Client: How can a nanobody grip a site that mixes water-avoiding side chains with acidic ones, where burying an unpaired charge is costly? My target is a putative bacterial serine hydroxymethyltransferase.

Target sequence: MTEVVLFHHSQGLTPGIAAFADELRAAGHTVHTPDLFEGRTFGSVEEGMGYVKEVGFGEITERAVRAAGLLPQDAVYVGFSLGVVPAQKLAQTRAGARGALLFHACIPVSEFGAVWPAHVPVQVHAMEADPFFTEDIDAARALVSECADAEMFLYPGDQHLFADNSLPSYDPDAAKLLTRRAIEFLGAR

Starting nanobody: QVQLQESGGGLVQAGGSLRLSCAASGNVFRRYAMGWYRQAPGKEREFVAGISVSGRTDYADSVKGRFTISRDNAKNTVYLQMNSLKPEDTAVYYCAVEFTLGGLRFRFPLYWGQGTQVTVSS

Predicted starting complex, target first:
């Protein structure tokens, strides 16, 4: 059993994020899903990022950090797209981090510190032709080259948010494989 | 503390050119996208041009083909080459350090320079 803190993407805490969290719970894990958008969901990435701009990117990130501060320190941080930002921040800076799962995005390690913490395993998952991931791949390759416990899984396709089953971008085959790998990763913690 | 210092502004006749520079201090230049914004009197600050860490560029429609953004990582400096200037380009130009998501699709200015005045006379 592993404590998981799961951060949603820019469309909010969607039914698909809730469903993914339930799959991890069914595998025996405790999963926390902080709602960074105070109950709001959006019909597109663009609309959700408009909300982030209105509230302030720093405040959205601080909501995530505050929520995690109320939770056990020995946790795995999981992020979907926008949610990768607080997931990496916490994995890199909060004592006790057990690992990270970074879906559809990867931020340069240097954003939150000089190095990725030793012995904190991490996986990056994205579709190989996802246009939102195009510039992130260099950050992901750098992470894998610098950390022995880092892996990157590239899936065929061009969809962003393919693992959210409530969105048109959902790809059932890629999402099943991502979910299986995520459960295996969490079981090893 | 991040500090950004713009230079190269001034008075120029329509059709002329200027090159703006923005020197960054601190340990942020190579980690972030950089952007140029402008604000005319009585108007909201608007995006002009951006350049990612990897060198991808993006431009507001009103300046495409006339303005070119570039960066020199060795000098921690971002440039804006402005050609074929028009009176409507008159504004205070600001350099910004940006956090971006989805490549350059979503930009979040984190730190701003003091601004440099560009005046284009007819």

Consultant: It has to suit both the target's nonpolar M49, F57, V85, I107 and F132 and its acidic E111, E135 and D138. All structures and outcomes here are computed predictions, not measurements. Numbering runs sequentially along each chain, without an antibody scheme. Each nanobody variant is compared with the reference, the best design so far.

Client: Is E to D at position 98, with F to K at 99, expected to enhance or reduce affinity?

Consultant: It is expected to reduce it. In CDR3, E98 has no steady contact, while F99 rests against the target's F57, V85, I107 and E111. The variant has no reliable pose. Putting charge into a mostly nonpolar patch is a plausible cause, though the replacements are not separated.

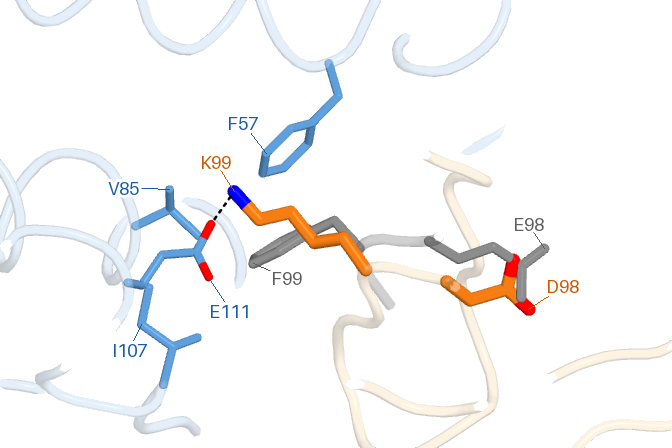
Positions 98 (E to D) and 99 (F to K) near target F57, V85, I107 and E111, with old side chains gray, new ones orange and target residues blue. Each close-up shows one of several predicted models, with close polar atoms joined by dashes; the discussion ignores those that don't recur across predictions.

Client: Claim: F to K at position 99, with F to Y at 106, makes a better binder. Agree?

Consultant: I disagree; it is predicted to bind far worse. F106, also in CDR3, lies against the target's V45, E46, M49 and F132. Again the variant cannot be placed with confidence, and the shared K99 is the natural suspect.

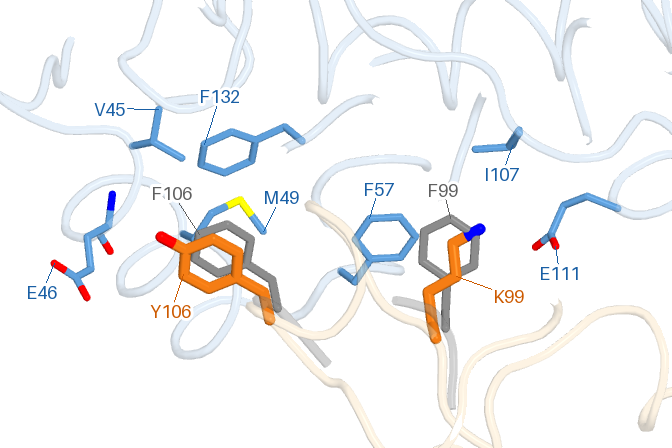
Positions 99 (F to K) and 106 (F to Y) with target M49, F57, I107 and F132.

Client: Would R to I at position 31, G to F at 102 and F to Y at 106 give a stronger or weaker candidate?

Consultant: Stronger, by prediction, and it becomes the reference. In CDR3, G102 only grazes the target's F132, whereas F102 reaches A105, F132, E135, D136 and H160, plausibly filling empty space. In CDR1, I31 trades arginine's hydrogen bond to the target's S110 backbone for contact with E111. Y106 keeps the old contacts except E46. The credit cannot yet be divided.

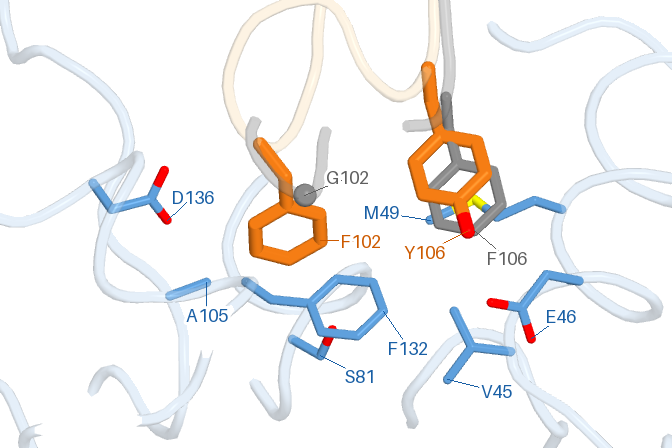
Positions 102 (G to F) and 106 (F to Y) with target V45, M49, A105 and F132.

Client: Do I to W at position 31, F to L at 102 and Y to S at 106 bring stronger binding?

Consultant: No, predicted binding weakens. The pose shifts, and W31 meets the target's P108, D138, A139 and A142 instead of E111. L102 keeps F132 and H160 and adds V45, while S106 retains only M49. Losing two aromatic rings may cost more than the tryptophan returns.

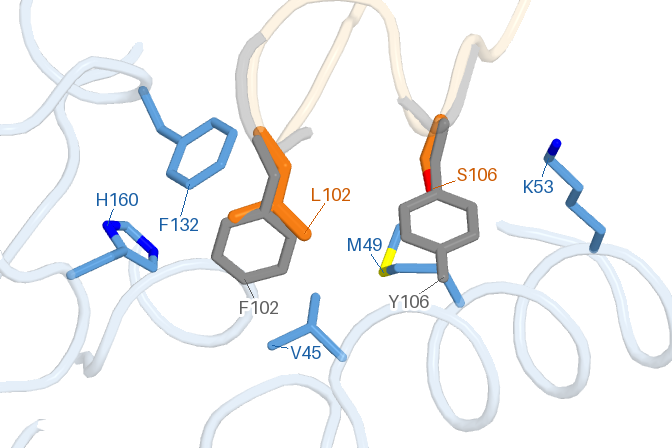
Positions 102 (F to L) and 106 (Y to S) with target V45, M49, F132 and H160, the old binder overlaid on the new pose.

Client: Tag F to G at position 102, alone, as better, worse or a tie.

Consultant: Far worse in the prediction. Without the ring against the target's F132 and H160, no dependable pose emerges. This isolates F102 as important, probably as a nonpolar anchor.

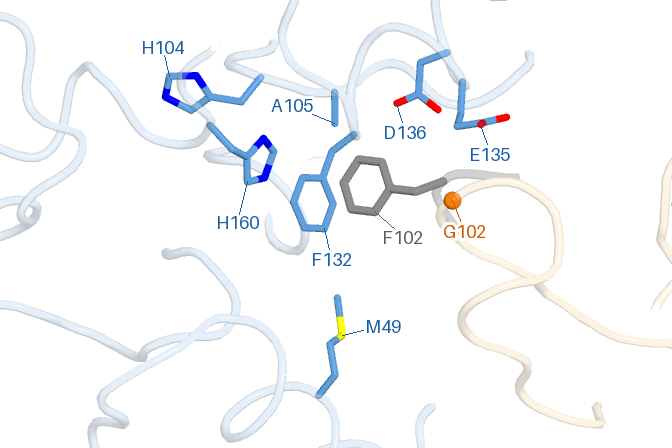
Position 102 (F to G) with target A105, F132 and H160, the variant overlaid on the earlier pose.

Client: Should R to G at position 30, with Y to R at 32, raise or lower affinity?

Consultant: It is expected to raise it, and this variant becomes the reference. In CDR1, R30 has no steady partner and G30 merely brushes the target's S110. Where Y32 leans on the target's E111, R32 forms a salt bridge, a sensible match for an acid. The binder's I31 backbone also gains a hydrogen bond to S110, and its V53 reaches P108. Either replacement could contribute.

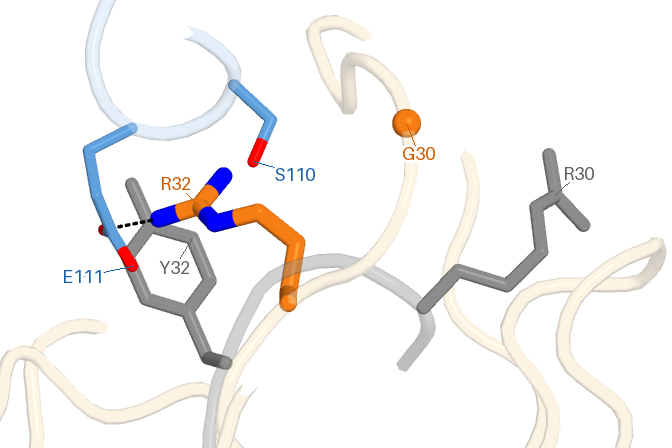
Positions 30 (R to G) and 32 (Y to R) with target S110 and E111.

Client: Claim: F to K at position 99, by itself, improves binding. Agree?

Consultant: I disagree; modelled binding is worse. K99 forms a salt bridge with the target's E111 and keeps F57, but loses phenylalanine's contacts with V85, I107 and F112. The charge pair apparently cannot repay the lost packing.

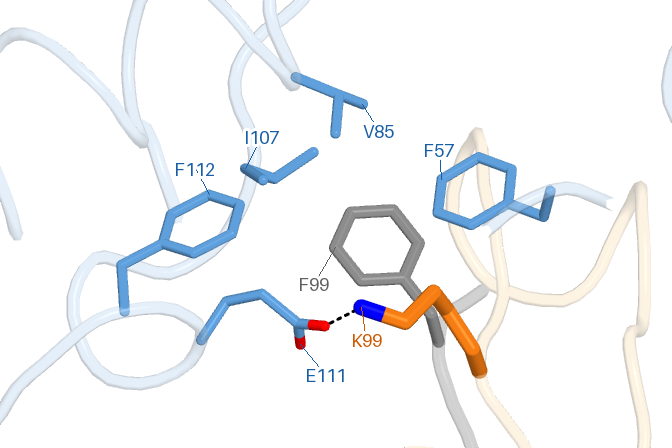
Position 99 (F to K) with target F57, V85, I107, E111 and F112.

Client: Would R to Y at position 32, with F to G at 102, be stronger or weaker?

Consultant: Much weaker, the prediction suggests. The pose moves, and the salt bridge to the target's E111 becomes a hydrogen bond. G102 hardly reaches F132, where F102 packs against both F132 and H160. That fits the earlier cost of removing this ring, leaving the share of position 32 uncertain.

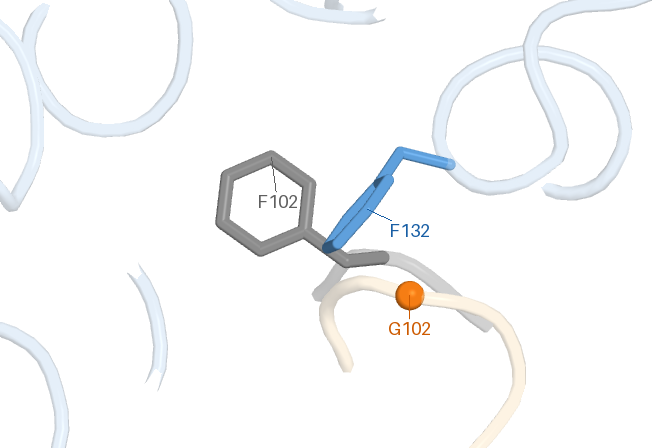
Position 102 (F to G) with target F132, the old binder overlaid on the new pose.

Client: Does F to R at position 108 strengthen binding?

Consultant: No, computed binding weakens sharply. F108 in CDR3 covers the target's M49, V52 and F57, while arginine only skims F57 and G58. This nonpolar surface seems to offer its charge nothing.

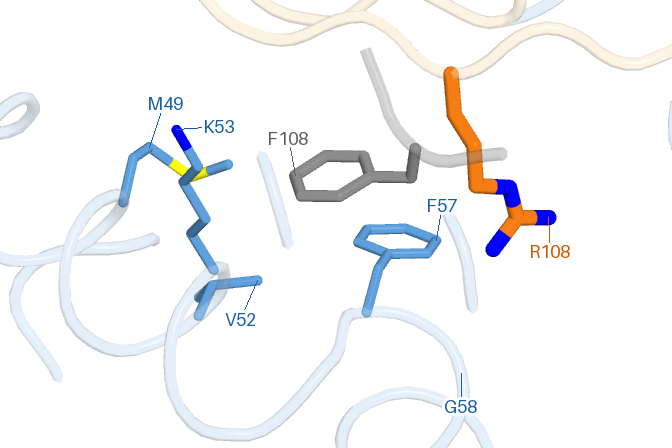
Position 108 (F to R) with target M49, V52, F57 and G58.

Client: Better, worse or a tie for T to L at position 100?

Consultant: Better, as modelled, so it is the new reference. Neither side chain steadily touches the target, so direct contacts do not explain it. Elsewhere, the binder's S52 and S54 gain hydrogen bonds to the target's E135, and R105 packs against P131. Leucine may help shape CDR3.

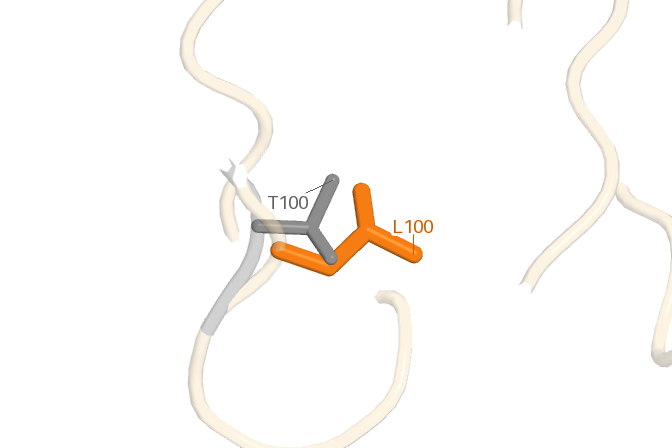
Position 100 (T to L), with no target residue close enough to draw.

Client: Is S to R at position 54, with F to Y at 99, likely to enhance or reduce affinity?

Consultant: A large reduction is expected. In CDR2, S54 hydrogen-bonds to the target's E135 and touches D138, yet R54 finds no lasting partner. Y99 keeps F57 but loses V85, I107, E111 and F112, perhaps because its hydroxyl fits that patch poorly. Either loss could be responsible.

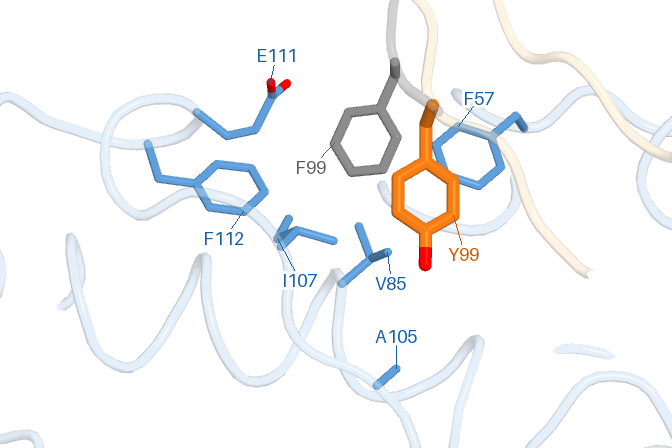
Position 99 (F to Y) with target F57, V85, I107 and F112.

Client: Claim: S to K at position 54, with L to Y at 101, binds better. Agree?

Consultant: I disagree; it is predicted to be much worse. K54 exchanges the hydrogen bond to the target's E135 for a salt bridge with D138. Y101 in CDR3 leaves F57 for M49, S81 and L82, hydrogen-bonding to S81 and the L82 backbone. These attractive contacts do not explain the drop, though the binder's S52 also loses its bond to E135.

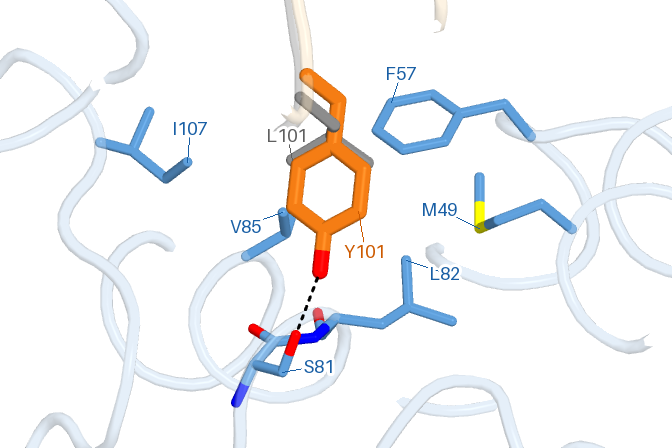
Position 101 (L to Y) with target M49, F57, S81 and L82.

Client: Would Y to L at position 106 make a stronger or weaker candidate?

Consultant: Weaker, according to the prediction. Y106 lies against the target's M49 and K53, while L106 touches E46 and M49. The pose shifts, and CDR1 loses contacts with S110 and G113. A broad ring may seat the loop better.

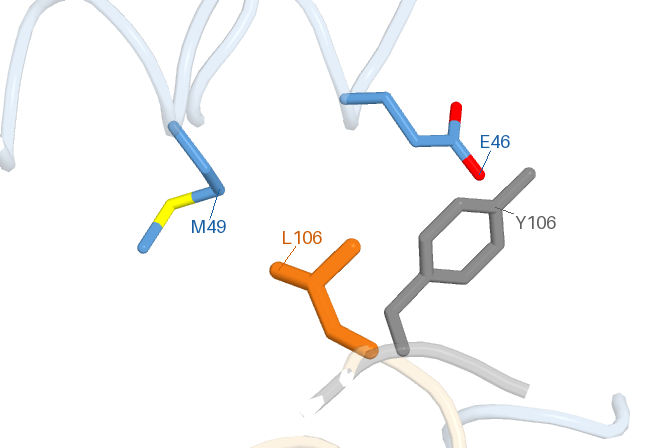
Position 106 (Y to L) with target E46 and M49, the old binder overlaid on the new pose.

Client: Does F to E at position 29 bring stronger binding?

Consultant: No; predicted binding roughly matches the reference, which stays. F29 in CDR1 touches the target's S110, G113 and A114, and E29 has no steady contact. The binder's R32 loses its salt bridge too, while L101 and F102 gain contacts that may compensate.

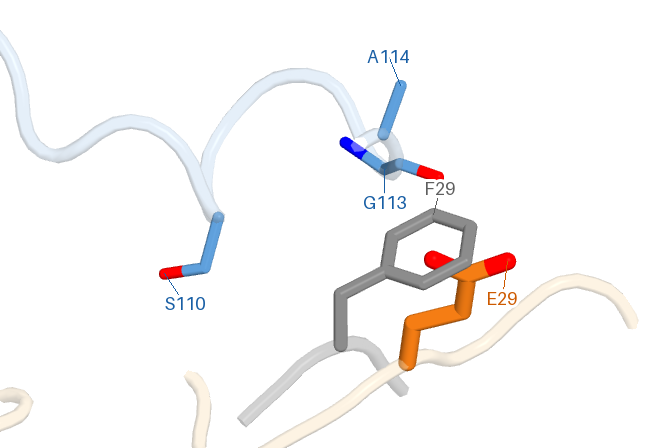
Position 29 (F to E) with target S110, G113 and A114.

Client: How would you tag F to K at position 29, S to K at 54 and R to P at 105 together?

Consultant: Far worse, as computed. The pose shifts, K29 loses the ring's contacts, and K54 scarcely reaches the target's E135 and D138. In CDR3, R105 hydrogen-bonds to the target's P131 backbone and packs against P131 and F132; proline does neither. Since position 29 tolerates glutamate, I suspect the other replacements more.

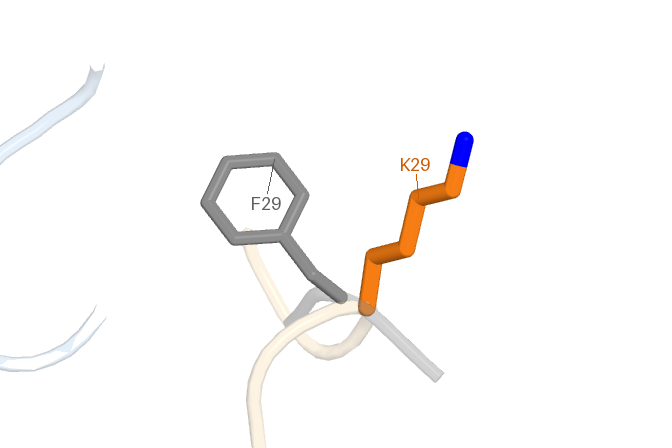
Position 29 (F to K), the old binder overlaid on the new pose, with no target residue close enough to draw.

Client: Is G to I at position 103 expected to enhance or reduce affinity?

Consultant: It is expected to reduce it greatly. G103 in CDR3 sits lightly beside the target's F132, T134, E135 and D136. Isoleucine presses on E135, and the binder's S52 loses its hydrogen bond there. The loop may need glycine's small size or flexibility.

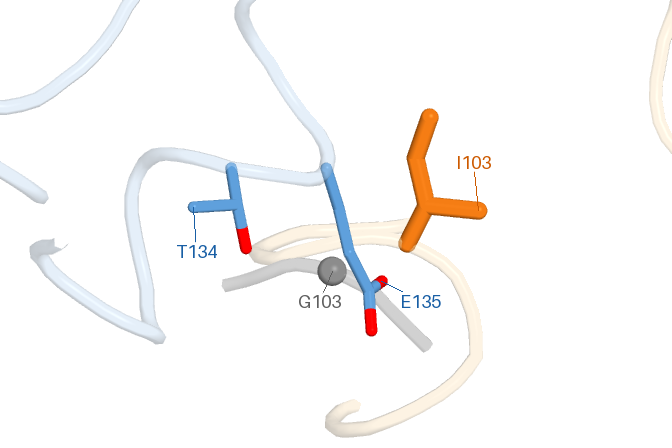
Position 103 (G to I) with target T134 and E135.

Client: Which design is best overall?

Consultant: The reference carrying G30, I31, R32, L100, F102 and Y106. It is predicted to bind far better than the start, with a confidently modelled interface.

Final sequence: QVQLQESGGGLVQAGGSLRLSCAASGNVFGIRAMGWYRQAPGKEREFVAGISVSGRTDYADSVKGRFTISRDNAKNTVYLQMNSLKPEDTAVYYCAVEFLLFGLRYRFPLYWGQGTQVTVSS

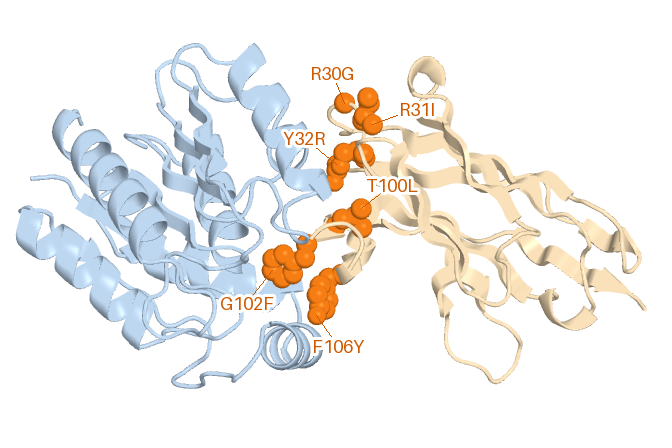
The final complex, target pale blue and binder pale orange, with side chains that differ from the start as orange spheres.

Client: So what does this target want from a binder?

Consultant: The predictions favor an aromatic CDR3: F99 against the target's F57, V85, I107 and F112, F102 against F132 and its neighbors, and Y106 and F108 over M49. They also favor leucine at 100, apparently indirectly, and glycine at 103.

Around that core, the favored design pairs R32 with the target's E111, S52, S54 and R56 with E135, and R105 with the P131 backbone, though none of these is tested alone. Position 29 appears more forgiving.

The predictions argue against positive charge at 99 or 108, removing the rings at 102 or 106, and bulk at 103. Long basic residues at 54 are also suspect, although they appear only alongside other replacements. Here, a new salt bridge seems a poor trade for well-fitted nonpolar packing.